# Fitting a nanobody to a WYL domain-containing protein

The site on this WYL domain-containing protein from Microscilla marina poses a problem of mixed chemistry. Aliphatic side chains that favor burial lie among acidic and basic groups that favor water, and any polar atom a binder covers needs a new partner. The binder here is a 126-residue nanobody, edited by a script that always works from the running best. Every structure and binding outcome below is a computer prediction, and none comes from an experiment.

Target: MKHSFGLYISETPPETVVLSMNHARAQYFKAQPLFDYDEQHVLIDNEQEFRLQKKLIINYELMMELAKLGASVKVLAPKSLQTQLKQYLAAAMSQYP

Starting nanobody: QVQLQESGGGLVAAGGSLRLSCAASGNTSGISRTGWYRQAPGKERELVASIFDSGRTYYADSVKGRFTISRDNAKNTVYLAMASLKPEDTAVYYCAAIKIPDDGDGEDIASHATYWGQGTQVTVSS

Predicted starting complex, target first:
């Protein structure tokens, strides 16, 4: 930190994020998406799986939005986001015996 | 590898019809989506229509009601039937297929490959 009264935040480059969810959960995601996407971002859309891929800036806000979804949405990539999410959820779980 | 071969382009008068074909060959297992894109001079390439292995389709607003995408699995061919053609539909049309890897066990299951055809010209005269 350069100054006591401010926080300098650098943006990281966008990374390829891949999300997977079952068909039922996909309906909710499509109605209220976490981020803008269009049909070019959709890789799979069938009765079992909805999968999309988009380059996104991975920041604390995105990680928190994914954490709210819990088991409803699975992060397939990148591994760094998987690790961050896993660590966050594990720390939360450890607060309960 | 997947190879894609487009055919069916040409010159047509406004109001006319054409049917584009995209024949896929090679290792076509795992194709989850096939789409038609177009690029007019001076414009960015745009997704026009797509069909998923499930049969779900998508159409860009500019072509809804005029274009129909379909698939013949026996021929490994995806078609784009274009009706009520307008001069604005003039472009090079490209077929593209997305292939999802079969085996994601401990490997990069999020990966995919996109294969492109060489394109076919559609010209709609006024």
């Amino acid at each position: 930190m350069k100054h006591s009264f401010g926080l300098y935040i650098s943006e990281t480059p966008p990374e390829t994020v891949v999300l997977s969810m079952n068909h039922a959960r996909a309906q909710y995601f499509k109605a209220q998406p976490l981020f803008d996407y269009d049909e070019q971002h959709v890789l799979i859309d069938n009765e079992q799986e909805f999968r999309l891929q988009k380059k996104l800036i991975i920041n604390y806000e995105l990680m928190m939005e994914l954490a709210k979804l819990g088991a409803s949405v699975k992060v397939l990539a990148p591994k760094s986001l998987q690790t961050q999410l896993k660590q966050y959820l594990a720390a939360a779980m450890s607060q309960y015996p | 590898q997947v190879q894609l071969q487009e055919s069916g382009g040409g010159l047509v008068a406004a109001g006319g019809s054409l049917r584009l074909s995209c024949a896929a060959s090679g290792n076509t297992s795992g194709i989850s989506r096939t789409g038609w894109y177009r690029q007019a001079p001076g414009k960015e390439r745009e997704l026009v229509a797509s069909i998923f292995d499930s049969g779900r389709t998508y159409y860009a607003d500019s072509v809804k009601g005029r274009f129909t995408i379909s698939r013949d699995n026996a021929k490994n061919t995806v078609y784009l039937a274009m009706a009520s053609l307008k001069p604005e539909d003039t472009a090079v049309y490209y077929c593209a297929a997305i292939k999802i890897p079969d085996d994601g066990d401990g490997e990069d299951i999020a990966s995919h490959a996109t294969y492109w055809g060489q394109g076919t010209q559609v010209t709609v005269s006024s």

Numbering is sequential along each chain and follows no antibody scheme. All edits are to the nanobody.

## Step 1: R33S+Y58F

Arg33 in CDR1 hydrogen-bonds to the backbone of target Glu39 and Val42, while Tyr58 in CDR2 rests against Glu39. The variant ranks lower and is set aside. Phe58 keeps the Glu39 contact, but Ser33 makes no lasting contact. Serine is probably too short to reach that backbone, though the loss of the tyrosine hydroxyl may also matter.

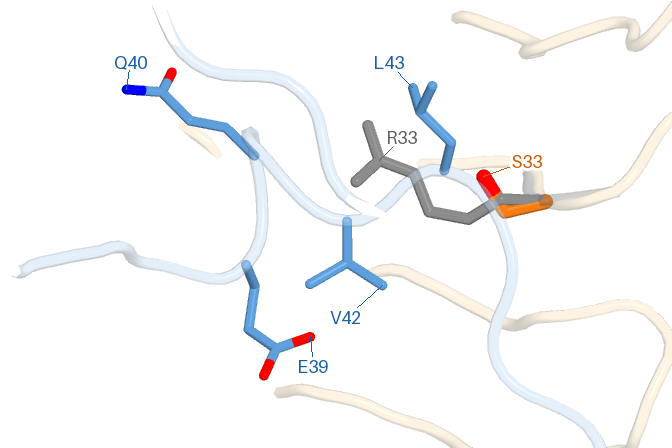
R33S beside target Glu39 and Val42, with the old side chain gray, the new one orange and target residues blue. The close-ups each come from a single predicted structure, whose polar contacts are dashed; the text goes by what most predictions agree on, which may be fewer bonds.

## Step 2: R33K+H112Y

Arg33 again starts out bonded to the target backbone, and His112 in CDR3 touches target Leu43 and hydrogen-bonds to Gln53. Predicted binding is stronger, making this the running best.

Lys33 preserves the bonds to Glu39 and Val42, as suits a long, cationic donor. Tyr112 keeps histidine's contacts and also lies against Gln53. Elsewhere, nanobody Ile109 gains contact with target Leu76, while Ile98 eases away from Leu43. The larger ring plausibly covers the surface better, but neither edit is tested alone.

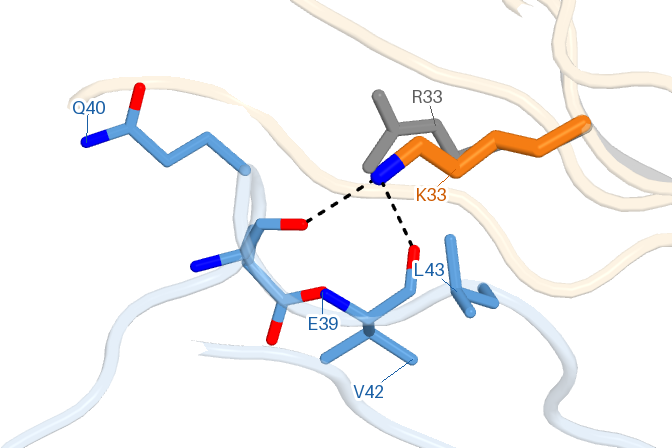
R33K with target Glu39, Gln40, Val42 and Leu43.

## Step 3: K33Q+F52I

Lys33 holds the target backbone, and Phe52 in CDR2 covers target Val42, Ile44 and Asp45. This pair ranks far lower and is dropped. The model cannot place the nanobody reliably, so there are no new contacts to read. Losing either the charge or the broad aromatic face could be responsible.

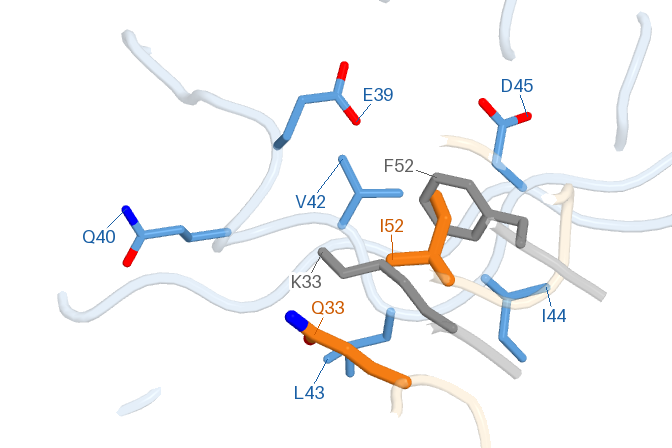
F52I and K33Q with target Glu39, Val42, Ile44 and Asp45.

## Step 4: S50D+Y58W

Ser50 in CDR2 has no regular partner, and Tyr58 leans on target Glu39. The design ranks higher, and both edits are carried forward.

Trp58 and Asp50 each contact Glu39, and nanobody Phe52 now reaches it too. Placing one carboxylate near another should cost something, so charge does not readily explain the gain. The broader indole or closer packing around Glu39 may outweigh the repulsion.

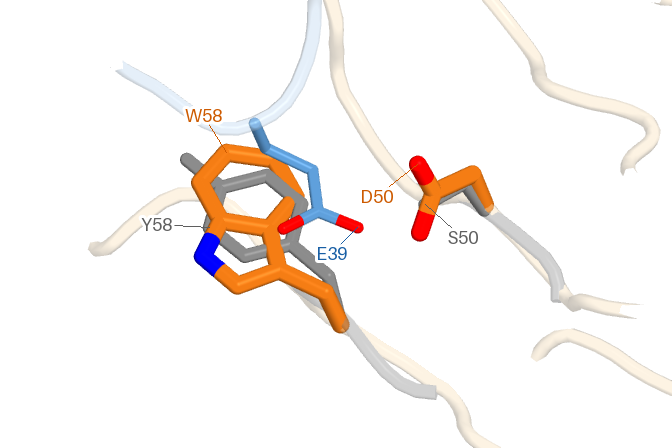
Y58W and S50D around target Glu39.

## Step 5: F52Y+R56I

Phe52 spans target Glu39, Val42, Ile44 and Asp45. Arg56, also in CDR2, forms salt bridges with Glu39 and Asp45 but sits near the target's positive Lys30. The ranking is essentially unchanged, and the running best stays.

Tyr52 retains the ring contacts and adds a hydrogen bond to Glu39, while Ile56 only touches Asp45. The new bond and relief from Lys30 may offset the lost salt bridges, or those bridges may be worth little.

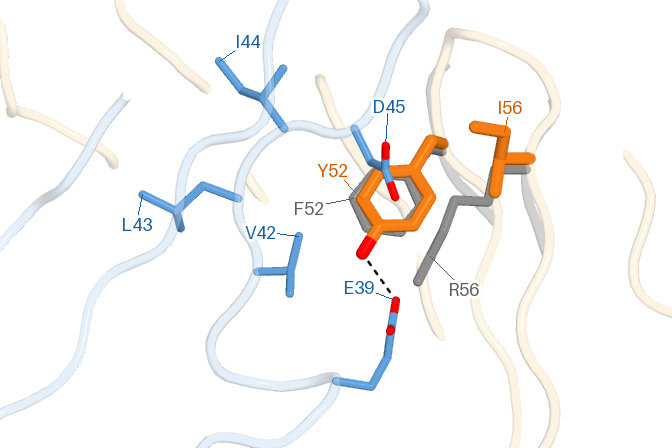
F52Y and R56I with target Glu39, Val42, Ile44 and Asp45.

## Step 6: S32F+Y112N

Ser32 in CDR1 hydrogen-bonds to the backbone of target Leu43, and Tyr112 lies over Leu43 and Gln53, bonding to the latter. Predicted binding is much weaker, so neither edit is kept.

Phe32 trades the backbone bond for contact with Ile44. Asn112 still bonds to Gln53 but loses the ring's packing. CDR3 contacts shift, with Ala110 leaving target Leu76 and Asp105 pairing with target Lys79. The new contacts apparently cannot replace the old ones.

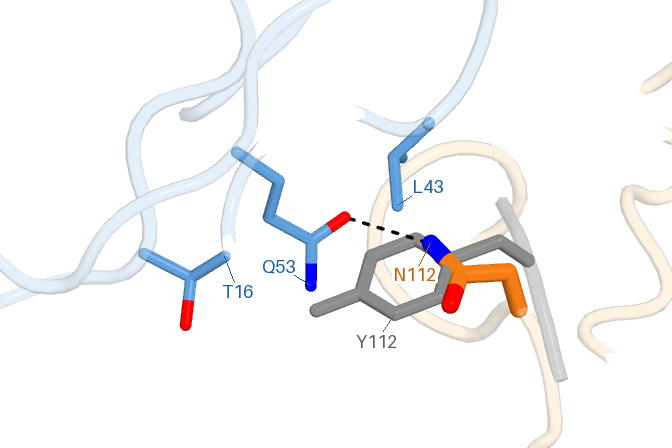
Y112N near target Thr16, Leu43 and Gln53.

## Step 7: I100L+I109K

In CDR3, Ile100 touches target Ile44, while Ile109 touches Leu76 and hydrogen-bonds through its own backbone to Arg51. The variant ranks about level and is not adopted. Leu100 keeps the Ile44 contact, and Lys109 keeps the backbone bond but lets go of Leu76. This suggests that the side chain at 109 contributes little.

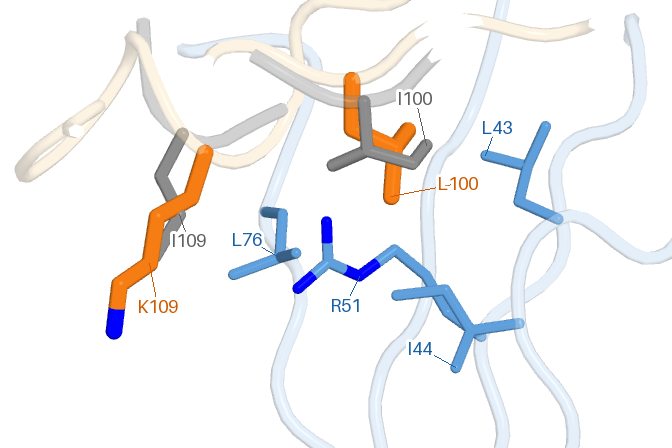
I100L and I109K with target Ile44, Arg51 and Leu76.

## Step 8: S32Y+Y112R

These edits replace Ser32, bonded to the backbone of target Leu43, and Tyr112, which covers Leu43 and bonds to Gln53. The ranking falls steeply, and the running best stands.

Tyr32 meets Ile44 without making the backbone bond. Arg112 lies along Leu43 and Gln53 but forms no hydrogen bond to Gln53, and nanobody Ala110 again leaves Leu76. Contact alone seems a poor substitute for well-placed polar groups, although the two edits cannot be separated.

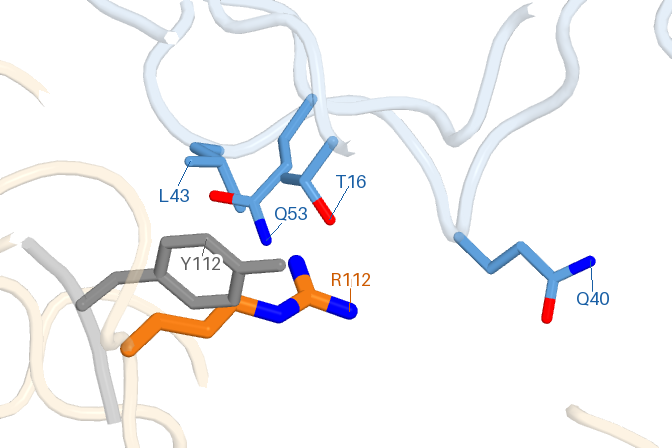
Y112R with target Gln40, Leu43 and Gln53.

## Step 9: D50Y+Y112R

Asp50 sits against target Glu39, and Tyr112 engages Leu43 and Gln53. The result ranks far lower and is discarded.

Tyr50 finds no consistent partner. Arg112 keeps Leu43 but abandons Gln53 for the backbone of Gln40. Nanobody Leu47, in the framework, loses its contact with Gln40, and Ala110 loses Leu76. Any benefit from removing the repulsion at Glu39 is presumably swamped by the disturbed packing.

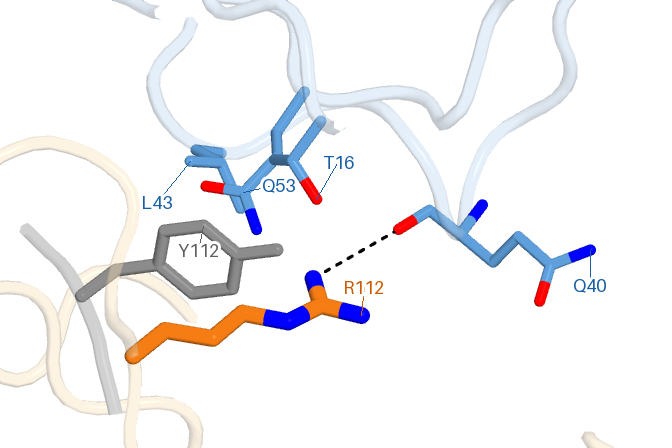
Y112R among target Thr16, Gln40, Leu43 and Gln53.

## Step 10: D50K+S54L

Asp50 neighbors target Glu39, while Ser54 in CDR2 hydrogen-bonds to the backbone of Asp45 and touches Asn46. Predicted binding weakens sharply, and the pair is left behind. No dependable arrangement of the complex emerges. Lysine looks complementary to Glu39, but it may crowd the site or repel the nanobody's own cations, and leucine cannot make serine's side-chain bond.

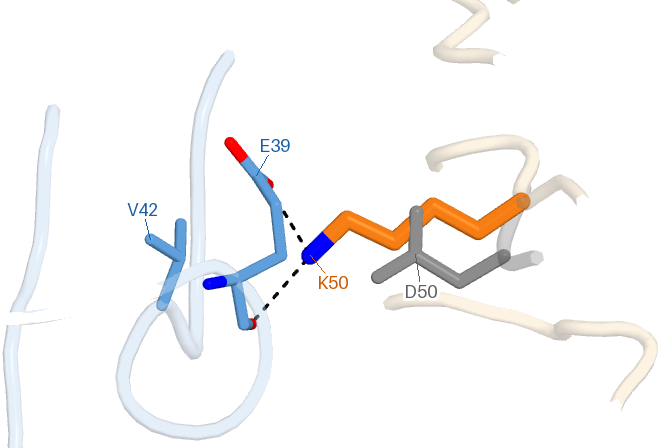
D50K near target Glu39 and Val42.

## Step 11: F52V+Y112Q

Phe52 covers the target from Glu39 to Asp45, and Tyr112 covers Leu43 and Gln53. This variant ranks well below the running best, by a large margin, and is dropped. Its placement on the target is too uncertain to interpret. Removing both rings probably leaves too little surface to seat the nanobody.

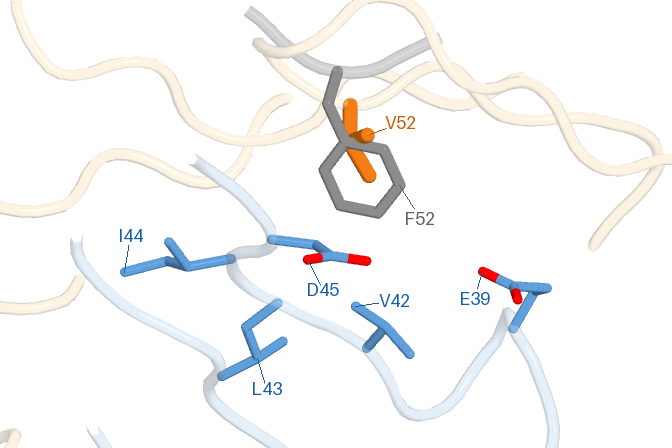
F52V with target Glu39, Val42, Ile44 and Asp45.

## Step 12: D50E+I98F

Asp50 contacts target Glu39, whereas Ile98 in CDR3 only grazes Leu43. The design ranks much lower, so the running best is retained.

Glu50 stays near the charge of Glu39 without packing against it, and Phe98 makes no stable contact. Nanobody Phe52 also loses Glu39, and Ala110 loses Leu76. One reading is that the extra bulk disturbs the fit while the repulsion remains.

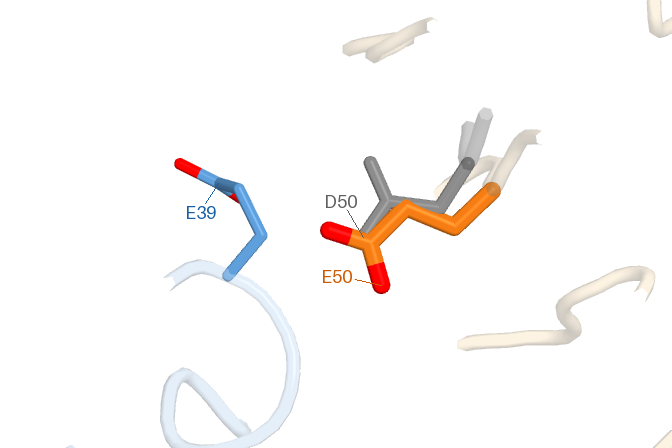
D50E beside target Glu39.

## Step 13: F52Y+I98L

Phe52 contacts target Glu39, Val42, Ile44 and Asp45, and Ile98 brushes Leu43. Predicted binding is weaker, and the edits go no further.

Tyr52 again bonds to Glu39 but this time loses Ile44, while Leu98 settles against Leu43. Tyr52 was part of a neutral pair in step 5, so the cost may come from Leu98 or from the combination.

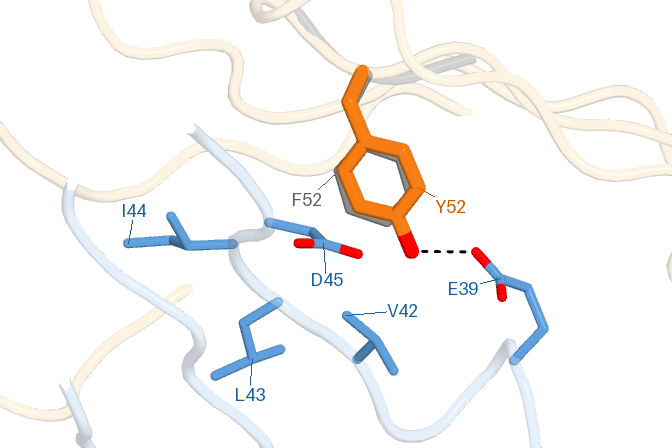
F52Y with target Glu39, Val42, Ile44 and Asp45.

## Step 14: D108N+I109L

Asp108 in CDR3 has no persistent target partner, and Ile109 touches target Leu76 with its backbone bonded to Arg51. Predicted binding is about the same, leaving the running best in place. Asn108 is equally unengaged and Leu109 reproduces isoleucine's contacts, consistent with a tolerant stretch of loop.

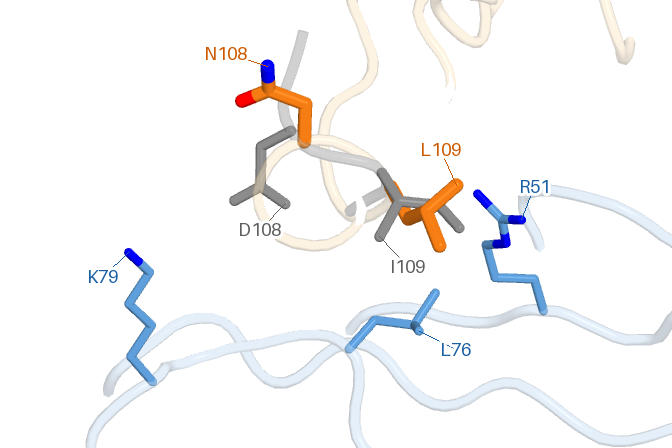
I109L and D108N near target Arg51, Leu76 and Lys79.

## Step 15: K33F+W58R

Lys33 bonds to the backbone of target Glu39 and Val42, and Trp58 rests against the glutamate. The pair ranks far lower and is rejected. The model settles on no trustworthy complex. Phenylalanine has no side-chain donor for the target backbone, and arginine, though suited to an acid, may not replace the indole's packing.

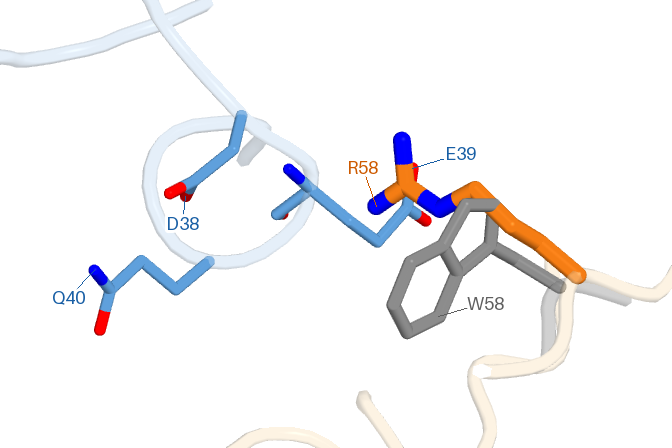
W58R laid onto the earlier design's pose, with target Asp38, Glu39 and Gln40.

## Step 16: A110G+A113T

In CDR3, Ala110 nestles against target Val18, Leu76 and Ala77, while Ala113 has no settled contact. The variant ranks higher and becomes the running best.

Gly110 exchanges that packing for a backbone-to-backbone hydrogen bond with Leu76. Removing the methyl may let the loop approach the target strand more closely or bend more freely. Thr113 remains unengaged, but an indirect effect on the loop cannot be excluded.

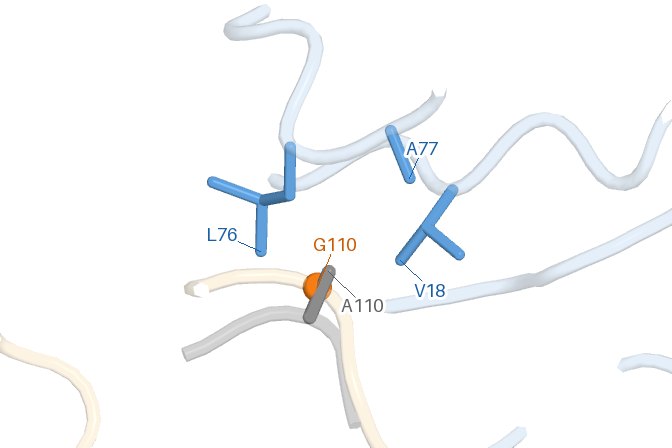
A110G with target Val18, Leu76 and Ala77.

## Step 17: S54D+Y112K

Ser54 bonds to the backbone of target Asp45 and touches Asn46, and Tyr112 holds Leu43 and Gln53. Predicted binding is far weaker, and the running best is unchanged.

Asp54 merely skims Asp45 and Asn46, and Lys112 has no lasting partner. Nanobody Arg56 picks up the Asp45 backbone but loses its salt bridge to Glu39. A carboxylate is an unlikely stand-in for a hydroxyl beside an acid, and lysine lacks tyrosine's flat face.

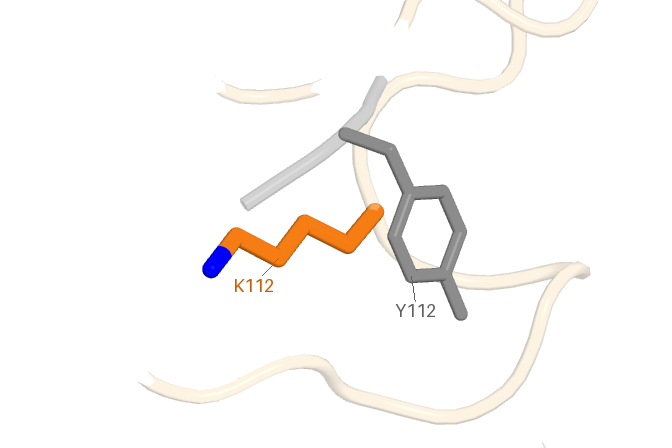
Y112K with the old binder laid onto the new pose, where no target residue is close enough to draw.

## Step 18: G106E+I109L

Gly106 in CDR3 makes no regular contact, and Ile109 touches target Leu76. The ranking holds roughly steady, so these edits are not taken up. Glu106 finds no partner and Leu109 keeps the Leu76 contact, leaving the interface with little apparent gain or loss.

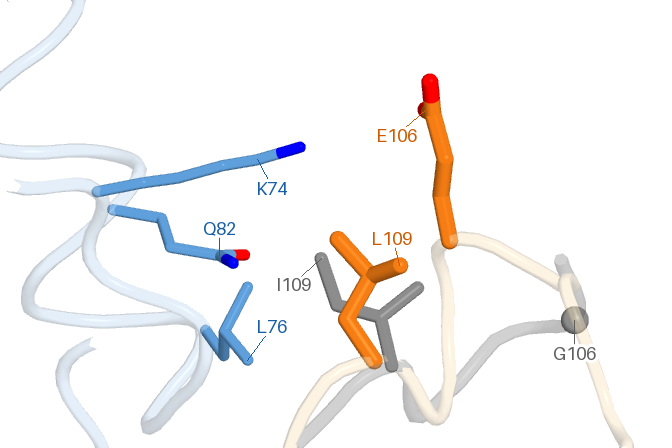
I109L and G106E near target Lys74, Leu76 and Gln82.

## The resulting design

The best design overall comes from step 16 and carries R33K+S50D+Y58W+A110G+H112Y+A113T. It ranks far higher than the start, and its interface is predicted with confidence.

Final nanobody: QVQLQESGGGLVAAGGSLRLSCAASGNTSGISKTGWYRQAPGKERELVADIFDSGRTWYADSVKGRFTISRDNAKNTVYLAMASLKPEDTAVYYCAAIKIPDDGDGEDIGSYTTYWGQGTQVTVSS

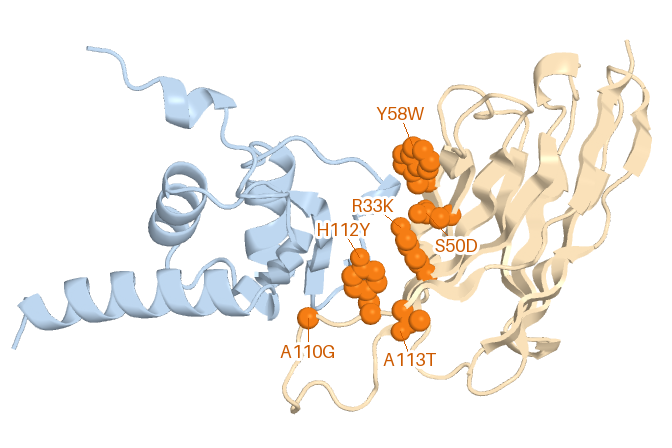
The final complex, with the target pale blue, the binder pale orange and side chains that differ from the start as orange spheres.

## What this target wants

The predictions favor a binder that satisfies the target's backbone and covers the neighboring side chains with rings. Along target residues 39 to 45, that means small hydroxyl groups at nanobody positions 32 and 54 and a long cationic donor at 33. Phe52 spans Val42 and Ile44, while Trp58, Leu47 and Asp50 surround Glu39. Arg56 supplies salt bridges, although it appears replaceable alongside Tyr52.

In CDR3, the predictions favor tyrosine at 112, which both covers target Leu43 and bonds to Gln53, and an aliphatic residue at 100 against Ile44. They also favor a loop whose own backbone meets the target, as Gly110 does at Leu76 and Glu107 at Lys79. Positions 106, 108 and 109 look tolerant.

Because the edits come in pairs, these preferences remain inferences. The changes to avoid appear to be bulk at 32, 50, 54 or 98, added acid at 54, loss of the cation at 33, and non-aromatic residues at 52, 58 or 112.